The target was the PTS sugar transporter subunit IIB from Bacillota.

Target sequence: MKPTILVCCASSVATSTIVAGKVREILDDQGFDVEVIQSSFAEMNSKIEMRHPCLIMVTGAVSTPEDIPALVATPFLTGIGKEAIIEKMCEIVGQAVAGK

Starting nanobody, numbered sequentially along the chain: QVQLVETGGGLVQPGGSLKLSCAASGSGYYFSRMGWYRQAPGKQRELVATMAKYGYTESEDSVKGRFTISRDNAKNTVYLQMNSLKPEDTAVYYCNARVYRDGFYDYWGQGTQVTVSS

Folding the sequences together gives this model.
């Protein structure tokens, strides 16, 4: 079963679509076979329970489960600190793709 | 600004070997993929091999088993080991770096000539 990344943004579906698009581009360019899904904060817990993501990418202040890695995705919108977030994202996803 | 410096081209006999090297410079860039393309006289530039930062590779079928791509991520350097060279491998070989910043950008080296001839 291929790993799932959940992108959850505070403001709108349009914002999470932008972030999810960038996440997909980067992970696809690395050759990772994964699924990227989107959520509002209101739907986040339901989607976590249904999809069991390996990584949650969030913009804004929201509580996430401690057993799932979470990264602040704001750099994809602002551009500040983007390289570091990309490296952390790819490290986590790469471990998940390798079957762990 | 990303700059790419290729080395290792030259003249070699059929069946011979060469190792190409390409070092990339530039700060603030995520070097997502690095690799090699080639252009023979009268032909379009074509993929030879690329390697993603985390190890995924793509290569042209005609070079599989003969050419091996590798990367040193600490040095932002990509290598192409070319074995069992054939006259049809004669081309200018270009280093490519696909980087991510606010989108994907491709940077190219100046090219290095590889000539396979007796």
């Amino acid at each position: 079963m291929k790993p799932t990344i959940l992108v959850c943004c505070a403001s709108s579906v349009a914002t999470s679509t932008i972030v999810a698009g960038k996440v997909r581009e980067i992970l696809d360019d690395q050759g990772f076979d994964v699924e990227v899904i989107q959520s509002s904060f209101a739907e986040m817990n339901s989607k976590i329970e249904m999809r069991h993501p390996c990584l949650i990418m969030v913009t804004g202040a929201v509580s996430t489960p401690e057993d799932i890695p979470a990264l602040v995705a704001t750099p994809f919108l602002t551009g500040i600190g983007k390289e570091a977030i990309i490296e952390k994202m790819c490290e986590i996803v790469g471990q998940a793709v390798a079957g762990k | 600004q990303v700059q790419l410096v290729e080395t290792g081209g030259g003249l070699v006999q059929p069946g011979g070997s060469l190792k190409l090297s390409c070092a990339a410079s530039g700060s603030g860039y995520y070097f997502s993929r690095m690799g090699w393309y080639r252009q023979a006289p009268g032909k379009q530039r074509e993929l030879v091999a690329t390697m993603a930062k985390y190890g995924y590779t793509e290569s042209e079928d005609s070079v599989k088993g003969r050419f091996t791509i590798s990367r040193d991520n600490a040095k932002n350097t990509v290598y192409l080991q070319m074995n069992s060279l054939k006259p049809e491998d004669t081309a200018v070989y270009y280093c490519n770096a696909r980087v991510y910043r606010d989108g994907f950008y491709d940077y190219w080296g100046q090219g290095t000539q590889v000539t396979v001839s007796s």

All structures, and all verdicts on whether binding rose, fell or held, were computed rather than measured.

The first design combined two replacements in the binder's CDR1, Y to W at position 30 and S to A at position 32. Predicted binding improved. Y30 had rested on the target's I86 and E87; the larger W30 also reached I26, Q30, E83 and C90, and hydrogen-bonded to E87. A32 gave up the serine's side-chain hydrogen bonds to target D29 and Q30 but kept the backbone bond to Q30. Wider burial may have outweighed that loss, although neither replacement could be credited alone. This design became the parent.

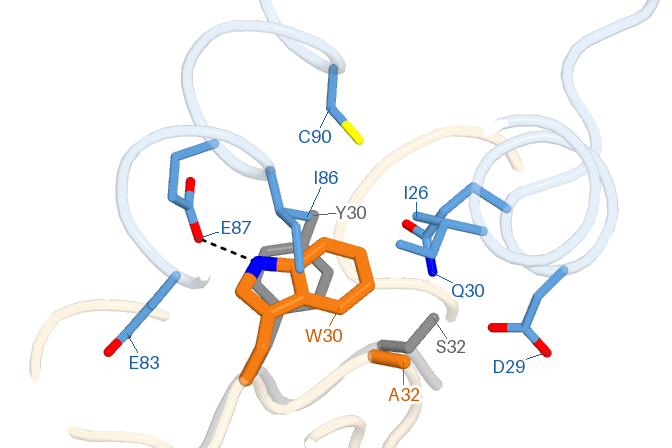
Y to W at position 30 and S to A at position 32 near target I26, Q30, I86 and E87, with old side chains gray, new ones orange and target residues blue. These views use one predicted model apiece and draw its polar contacts as dashes; the text follows the consensus of the predictions, so the two can differ.

Once Y to H at position 56 was introduced in CDR2, the nanobody was predicted to bind more tightly. The tyrosine had only grazed target Q30, whereas histidine lay against both Q30 and G31. The smaller ring probably fitted better where the target's helix gave way to a loop. H56 was carried forward.

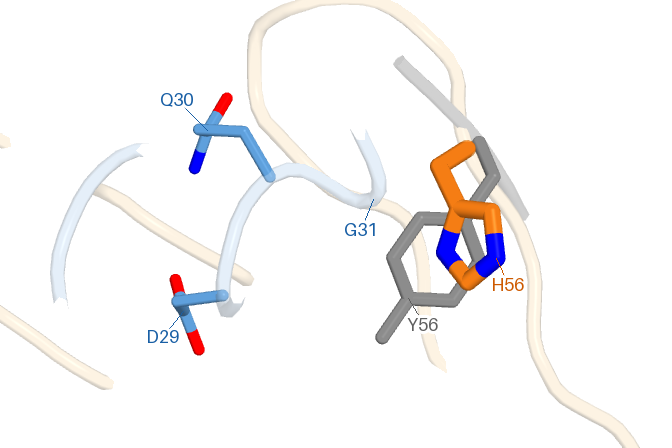
Y to H at position 56, with target D29, Q30 and G31.

For Y to Q at position 100, in CDR3, the computed direction of binding was downward. Y100 had covered target E25, I26 and I86 and hydrogen-bonded to E25. Glutamine retained only I26, and a new hydrogen bond to K82 apparently could not compensate for removing a ring from between two isoleucines. The parent was kept.

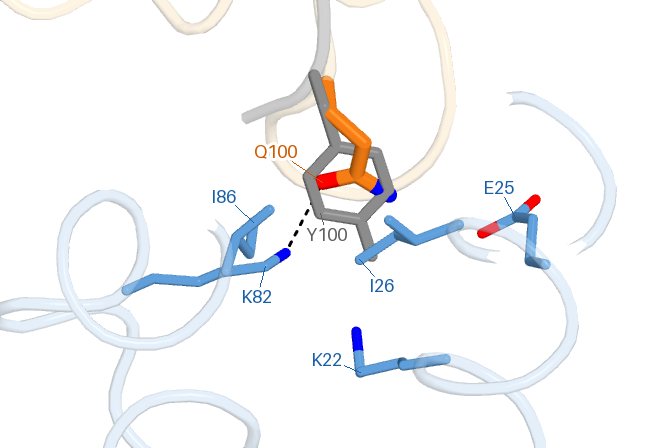
Y to Q at position 100, with target E25, I26, K82 and I86.

Replacing R with P at position 98 put the design far below the parent in predicted binding. The arginine had formed a salt bridge with target D29, and without it the complex could not be modelled reliably. Proline removed the charge and also constrained the CDR3 backbone; either might have been responsible.

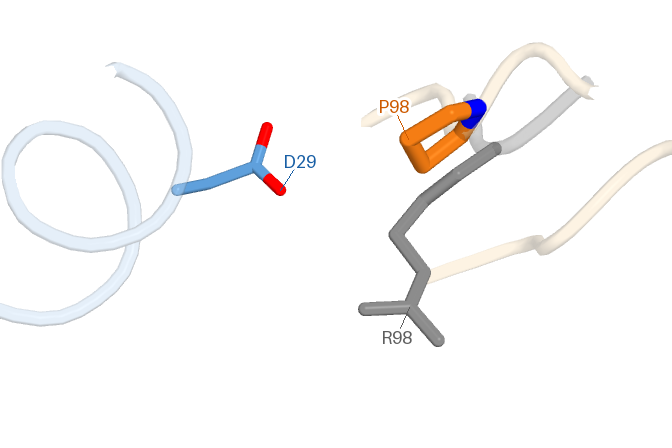
R to P at position 98, with target D29.

With R to K at position 101, predicted binding was essentially unchanged. Both residues hydrogen-bonded to target K82 through their backbone, a contact that asked little of the side chain. R101 stayed.

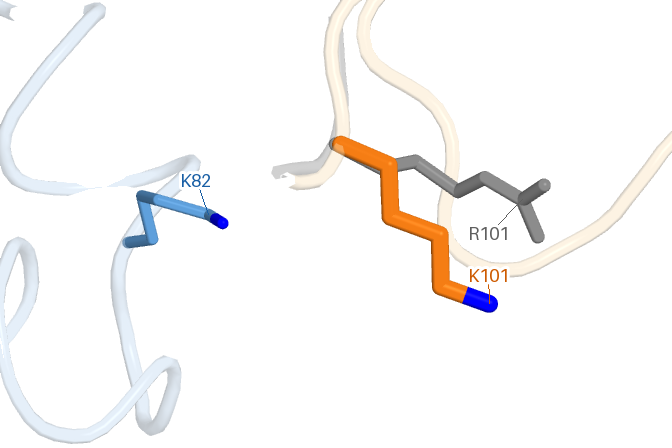
R to K at position 101, with target K82.

Once W to S at position 30 and K to S at position 53 were introduced together, the modelled binder became much weaker, and no dependable binding arrangement emerged. Serine was too short to reproduce the tryptophan's coverage of target I26, Q30, I86, E87 and C90, and it lacked the charge that had paired K53 with E87. The two losses could not be weighed separately.

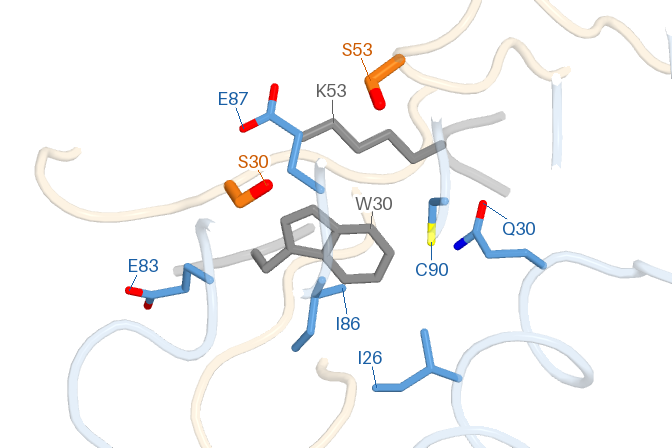
W to S at position 30 and K to S at position 53, with target I26, Q30, I86, E87 and C90.

Y to F at position 54, in CDR2, moved predicted binding upward. Phenylalanine preserved the backbone hydrogen bond to target Q30 and the packing against F32 and C90, and added contact with E87 and E91. The binder's W30 also regained its hydrogen bond to E87. Removing the hydroxyl plausibly let the ring settle more closely on this partly nonpolar patch. The design became the new parent.

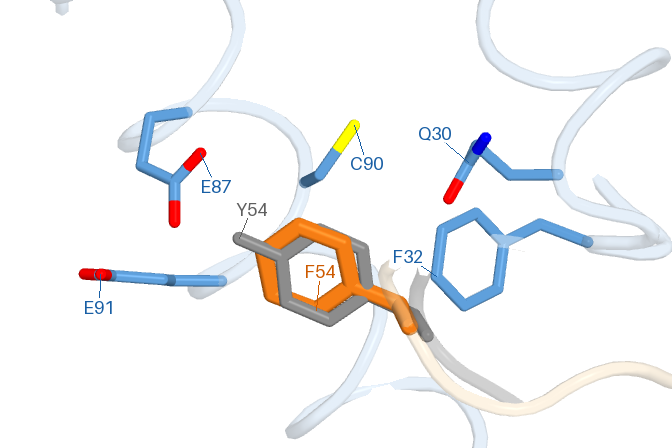
Y to F at position 54, with target F32, E87, C90 and E91.

A design carrying A to F at position 52 and F to Y at position 104 was predicted to fall far short of the parent. A52 had sat against target Q30, and F104 against E25, I26 and D29, but the new complex was too uncertain for its contacts to be read. Crowding by a ring in place of a methyl group was one possibility, and an ill-placed hydroxyl at 104 another.

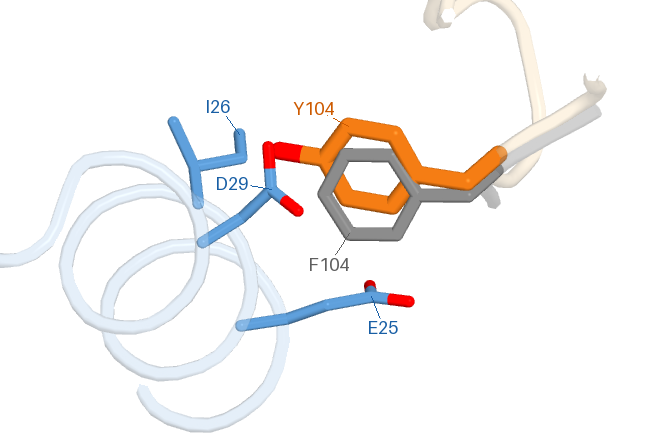
F to Y at position 104, with target E25, I26 and D29.

Predicted binding was severely impaired by A to M at position 32. Methionine kept the backbone bond to target Q30 and even added packing there. The binder's W30, however, lost contact with target I26 and Q30, and merely rested on E87 instead of hydrogen-bonding to it. The longer side chain seemed to gain its own contact by displacing a more valuable neighbour, and A32 was retained.

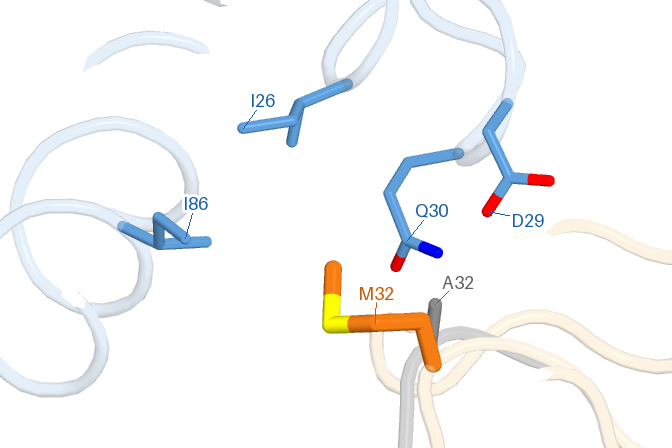
A to M at position 32, with target I26, D29, Q30 and I86.

After Y to E at position 105, the nanobody was expected to bind neither more nor less tightly. Neither residue made lasting contact with the target, which probably explained why so large a chemical change was tolerated. The parent remained as it was.

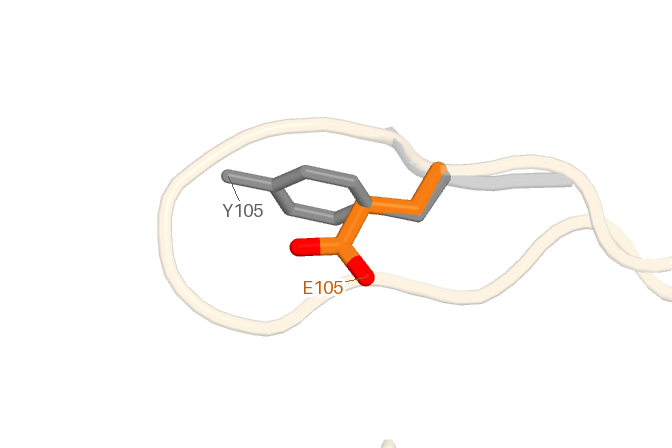
Y to E at position 105, with no target residue close enough to be drawn.

With W to F at position 30 and H to Y at position 56, computed binding dropped steeply. F30 touched target Q30, I86 and E87 but no longer reached I26, E83 or C90, and it had no ring NH to donate to E87. Y56 lay on Q30 and G31 and bonded to the backbone of D29. The reduced coverage at 30 was a likely cause, but tyrosine at 56 had already fared worse than histidine, so both may have contributed.

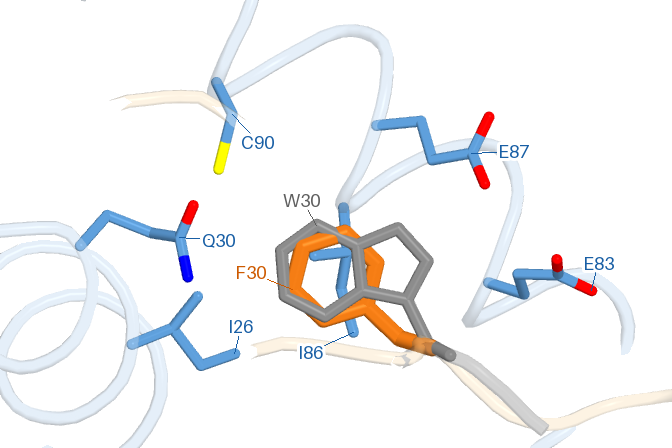
W to F at position 30, with target I26, Q30, E83, I86, E87 and C90.

The calculations placed A to V at position 32 far below the parent. The backbone bond to target Q30 survived, but the binder's W30 again lost its hold on I26 and Q30 and its hydrogen bond to E87. That branched valine and flexible methionine caused the same disturbance suggested there was little room for anything larger than alanine.

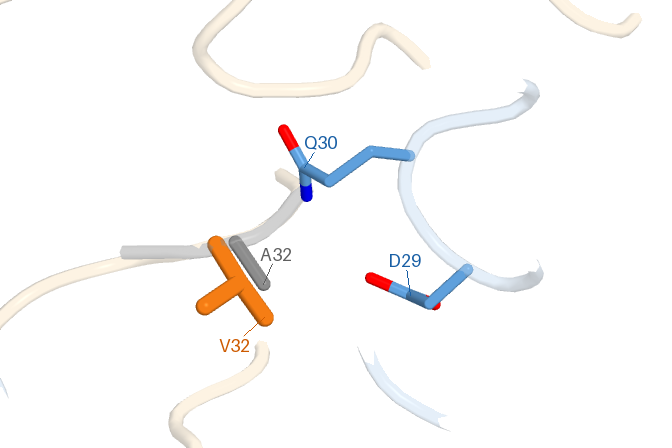
A to V at position 32, with target D29 and Q30.

The variant with K to T at position 53 had poorer predicted binding. Threonine maintained the backbone bond to target Q30 but could not form the salt bridge with E87. The binder's W30 also lost its hydrogen bond to E87 and its contact with C90. The long, positive lysine may therefore have both paired with the glutamate and held it in place for the tryptophan, and it was kept.

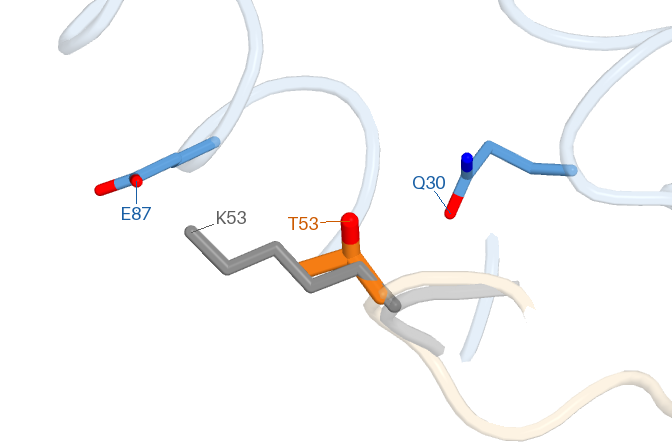
K to T at position 53, with target Q30 and E87.

Introducing H to K at position 56 gave a weaker binder in the model. Lysine only brushed target Q30 and lost the contact with G31. A compact ring appeared to suit this uncharged spot better than a flexible, charged chain, and H56 stayed.

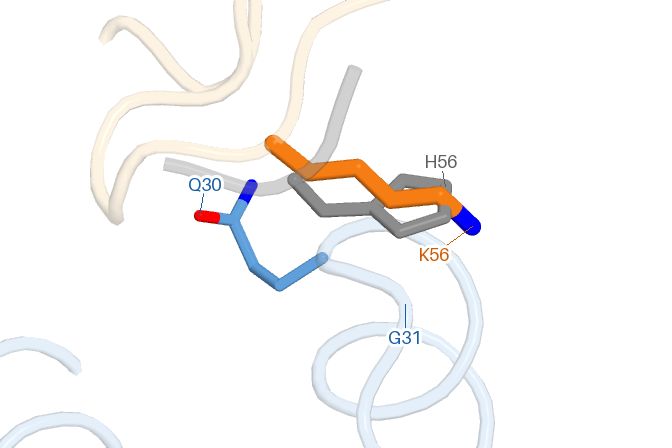
H to K at position 56, with target Q30 and G31.

Four replacements came together in the next design: T to I at position 57, Y to F at position 100, F to L at position 104 and Y to E at position 105. Predicted binding rose. F100 lost the hydrogen bond to target E25 but kept I26 and I86 and added K22 and K82, whose long aliphatic stems can support a nonpolar ring. L104 let go of I26, stayed against E25 and D29, and gained a backbone bond to E25. The backbone bond to target K82 passed from the binder's R101 to its G28.

Neither I57 nor E105 steadily touched the target, and E105 alone had made little difference. Repacking of CDR3 was thus a reasonable explanation, though no single replacement was shown to be responsible. All four entered the parent.

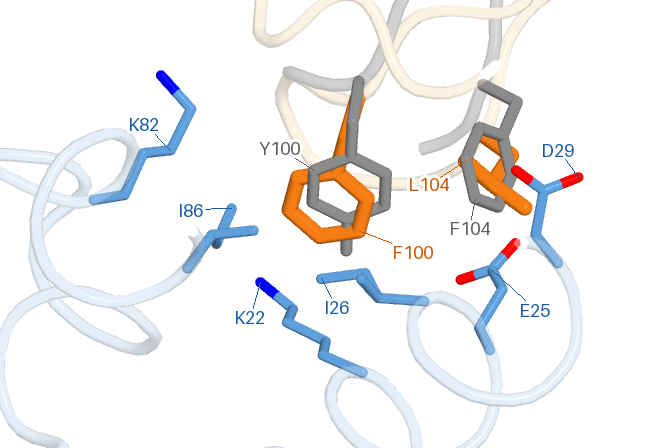
Y to F at position 100 and F to L at position 104, with target K22, E25, I26, D29, K82 and I86.

F to P at position 54 ranked far beneath this parent in computed binding. Proline touched target Q30 and F32 but lost E87, C90 and E91. It also lost the backbone bond to Q30, consistent with its lack of an amide hydrogen. Hydrogen bonds from the binder's G28, W30 and R33 disappeared too, and new CDR3 contacts evidently did not make up for them. F54 was retained.

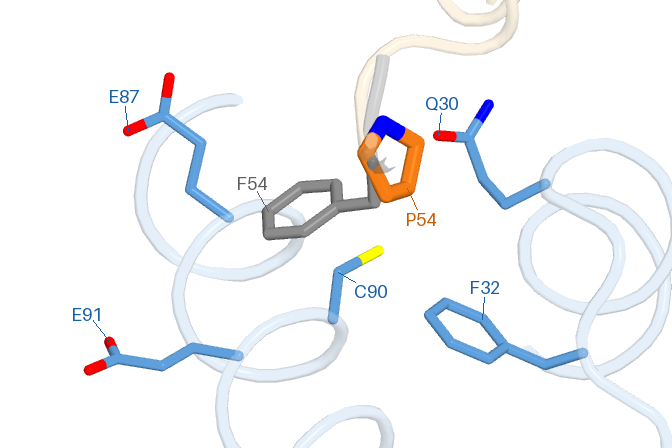
F to P at position 54, with target Q30, F32, E87, C90 and E91.

R to D at position 101 left predicted binding about where it was. Aspartate formed a salt bridge with target K82, against which arginine had simply packed, but the binder's G28 lost its backbone bond to the same lysine. One interaction may just have been traded for another, and the parent was kept.

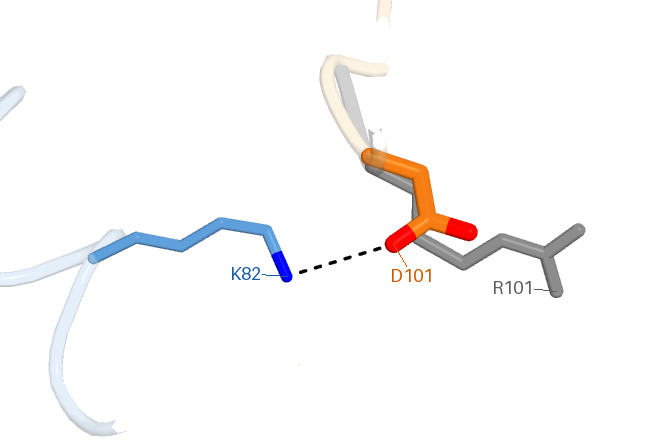
R to D at position 101, with target K82.

The best design overall was therefore the one that had received the four simultaneous replacements. It differed from the start by W30, A32, F54, H56, I57, F100, L104 and E105, and was predicted to bind far better, through a confidently modelled interface.

Final sequence: QVQLVETGGGLVQPGGSLKLSCAASGSGYWFARMGWYRQAPGKQRELVATMAKFGHIESEDSVKGRFTISRDNAKNTVYLQMNSLKPEDTAVYYCNARVFRDGLEDYWGQGTQVTVSS

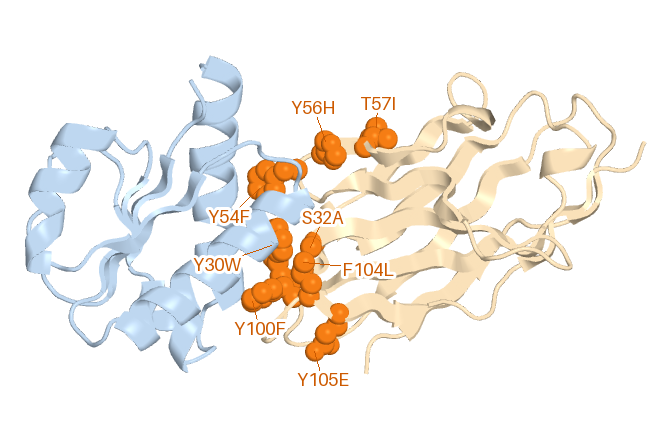
The whole final complex, with the target pale blue, the binder pale orange and side chains that differ from the start shown as orange spheres.

Against this target, the predictions favored rings laid over the nonpolar parts of two helices and an adjoining loop. These were tryptophan at binder position 30, spanning target I26, I86 and C90 and bonding to E87; phenylalanine at 54, on target F32 and C90; and an aromatic residue at 100, on I26 and I86. Alanine at 32 appeared to leave the tryptophan room, and histidine at 56 fitted against target Q30 and G31. Leucine at 104 lay on E25 and D29, though its own contribution was never isolated.

The favored design also matched the target's charges, pairing binder R33 and R98 with D29, K53 with E87, and D102 with K22, while the backbone at 32, 53 and 54 bonded to target Q30. Positions 101 and 105 tolerated changes of charge. The predictions argued against extra bulk at 32, proline at 54 or 98, loss of the positive charge at 53, lysine or tyrosine at 56, and glutamine at 100. Less certainly, because they were tried only alongside other replacements, they also disfavored a smaller residue at 30, a large one at 52 and tyrosine at 104.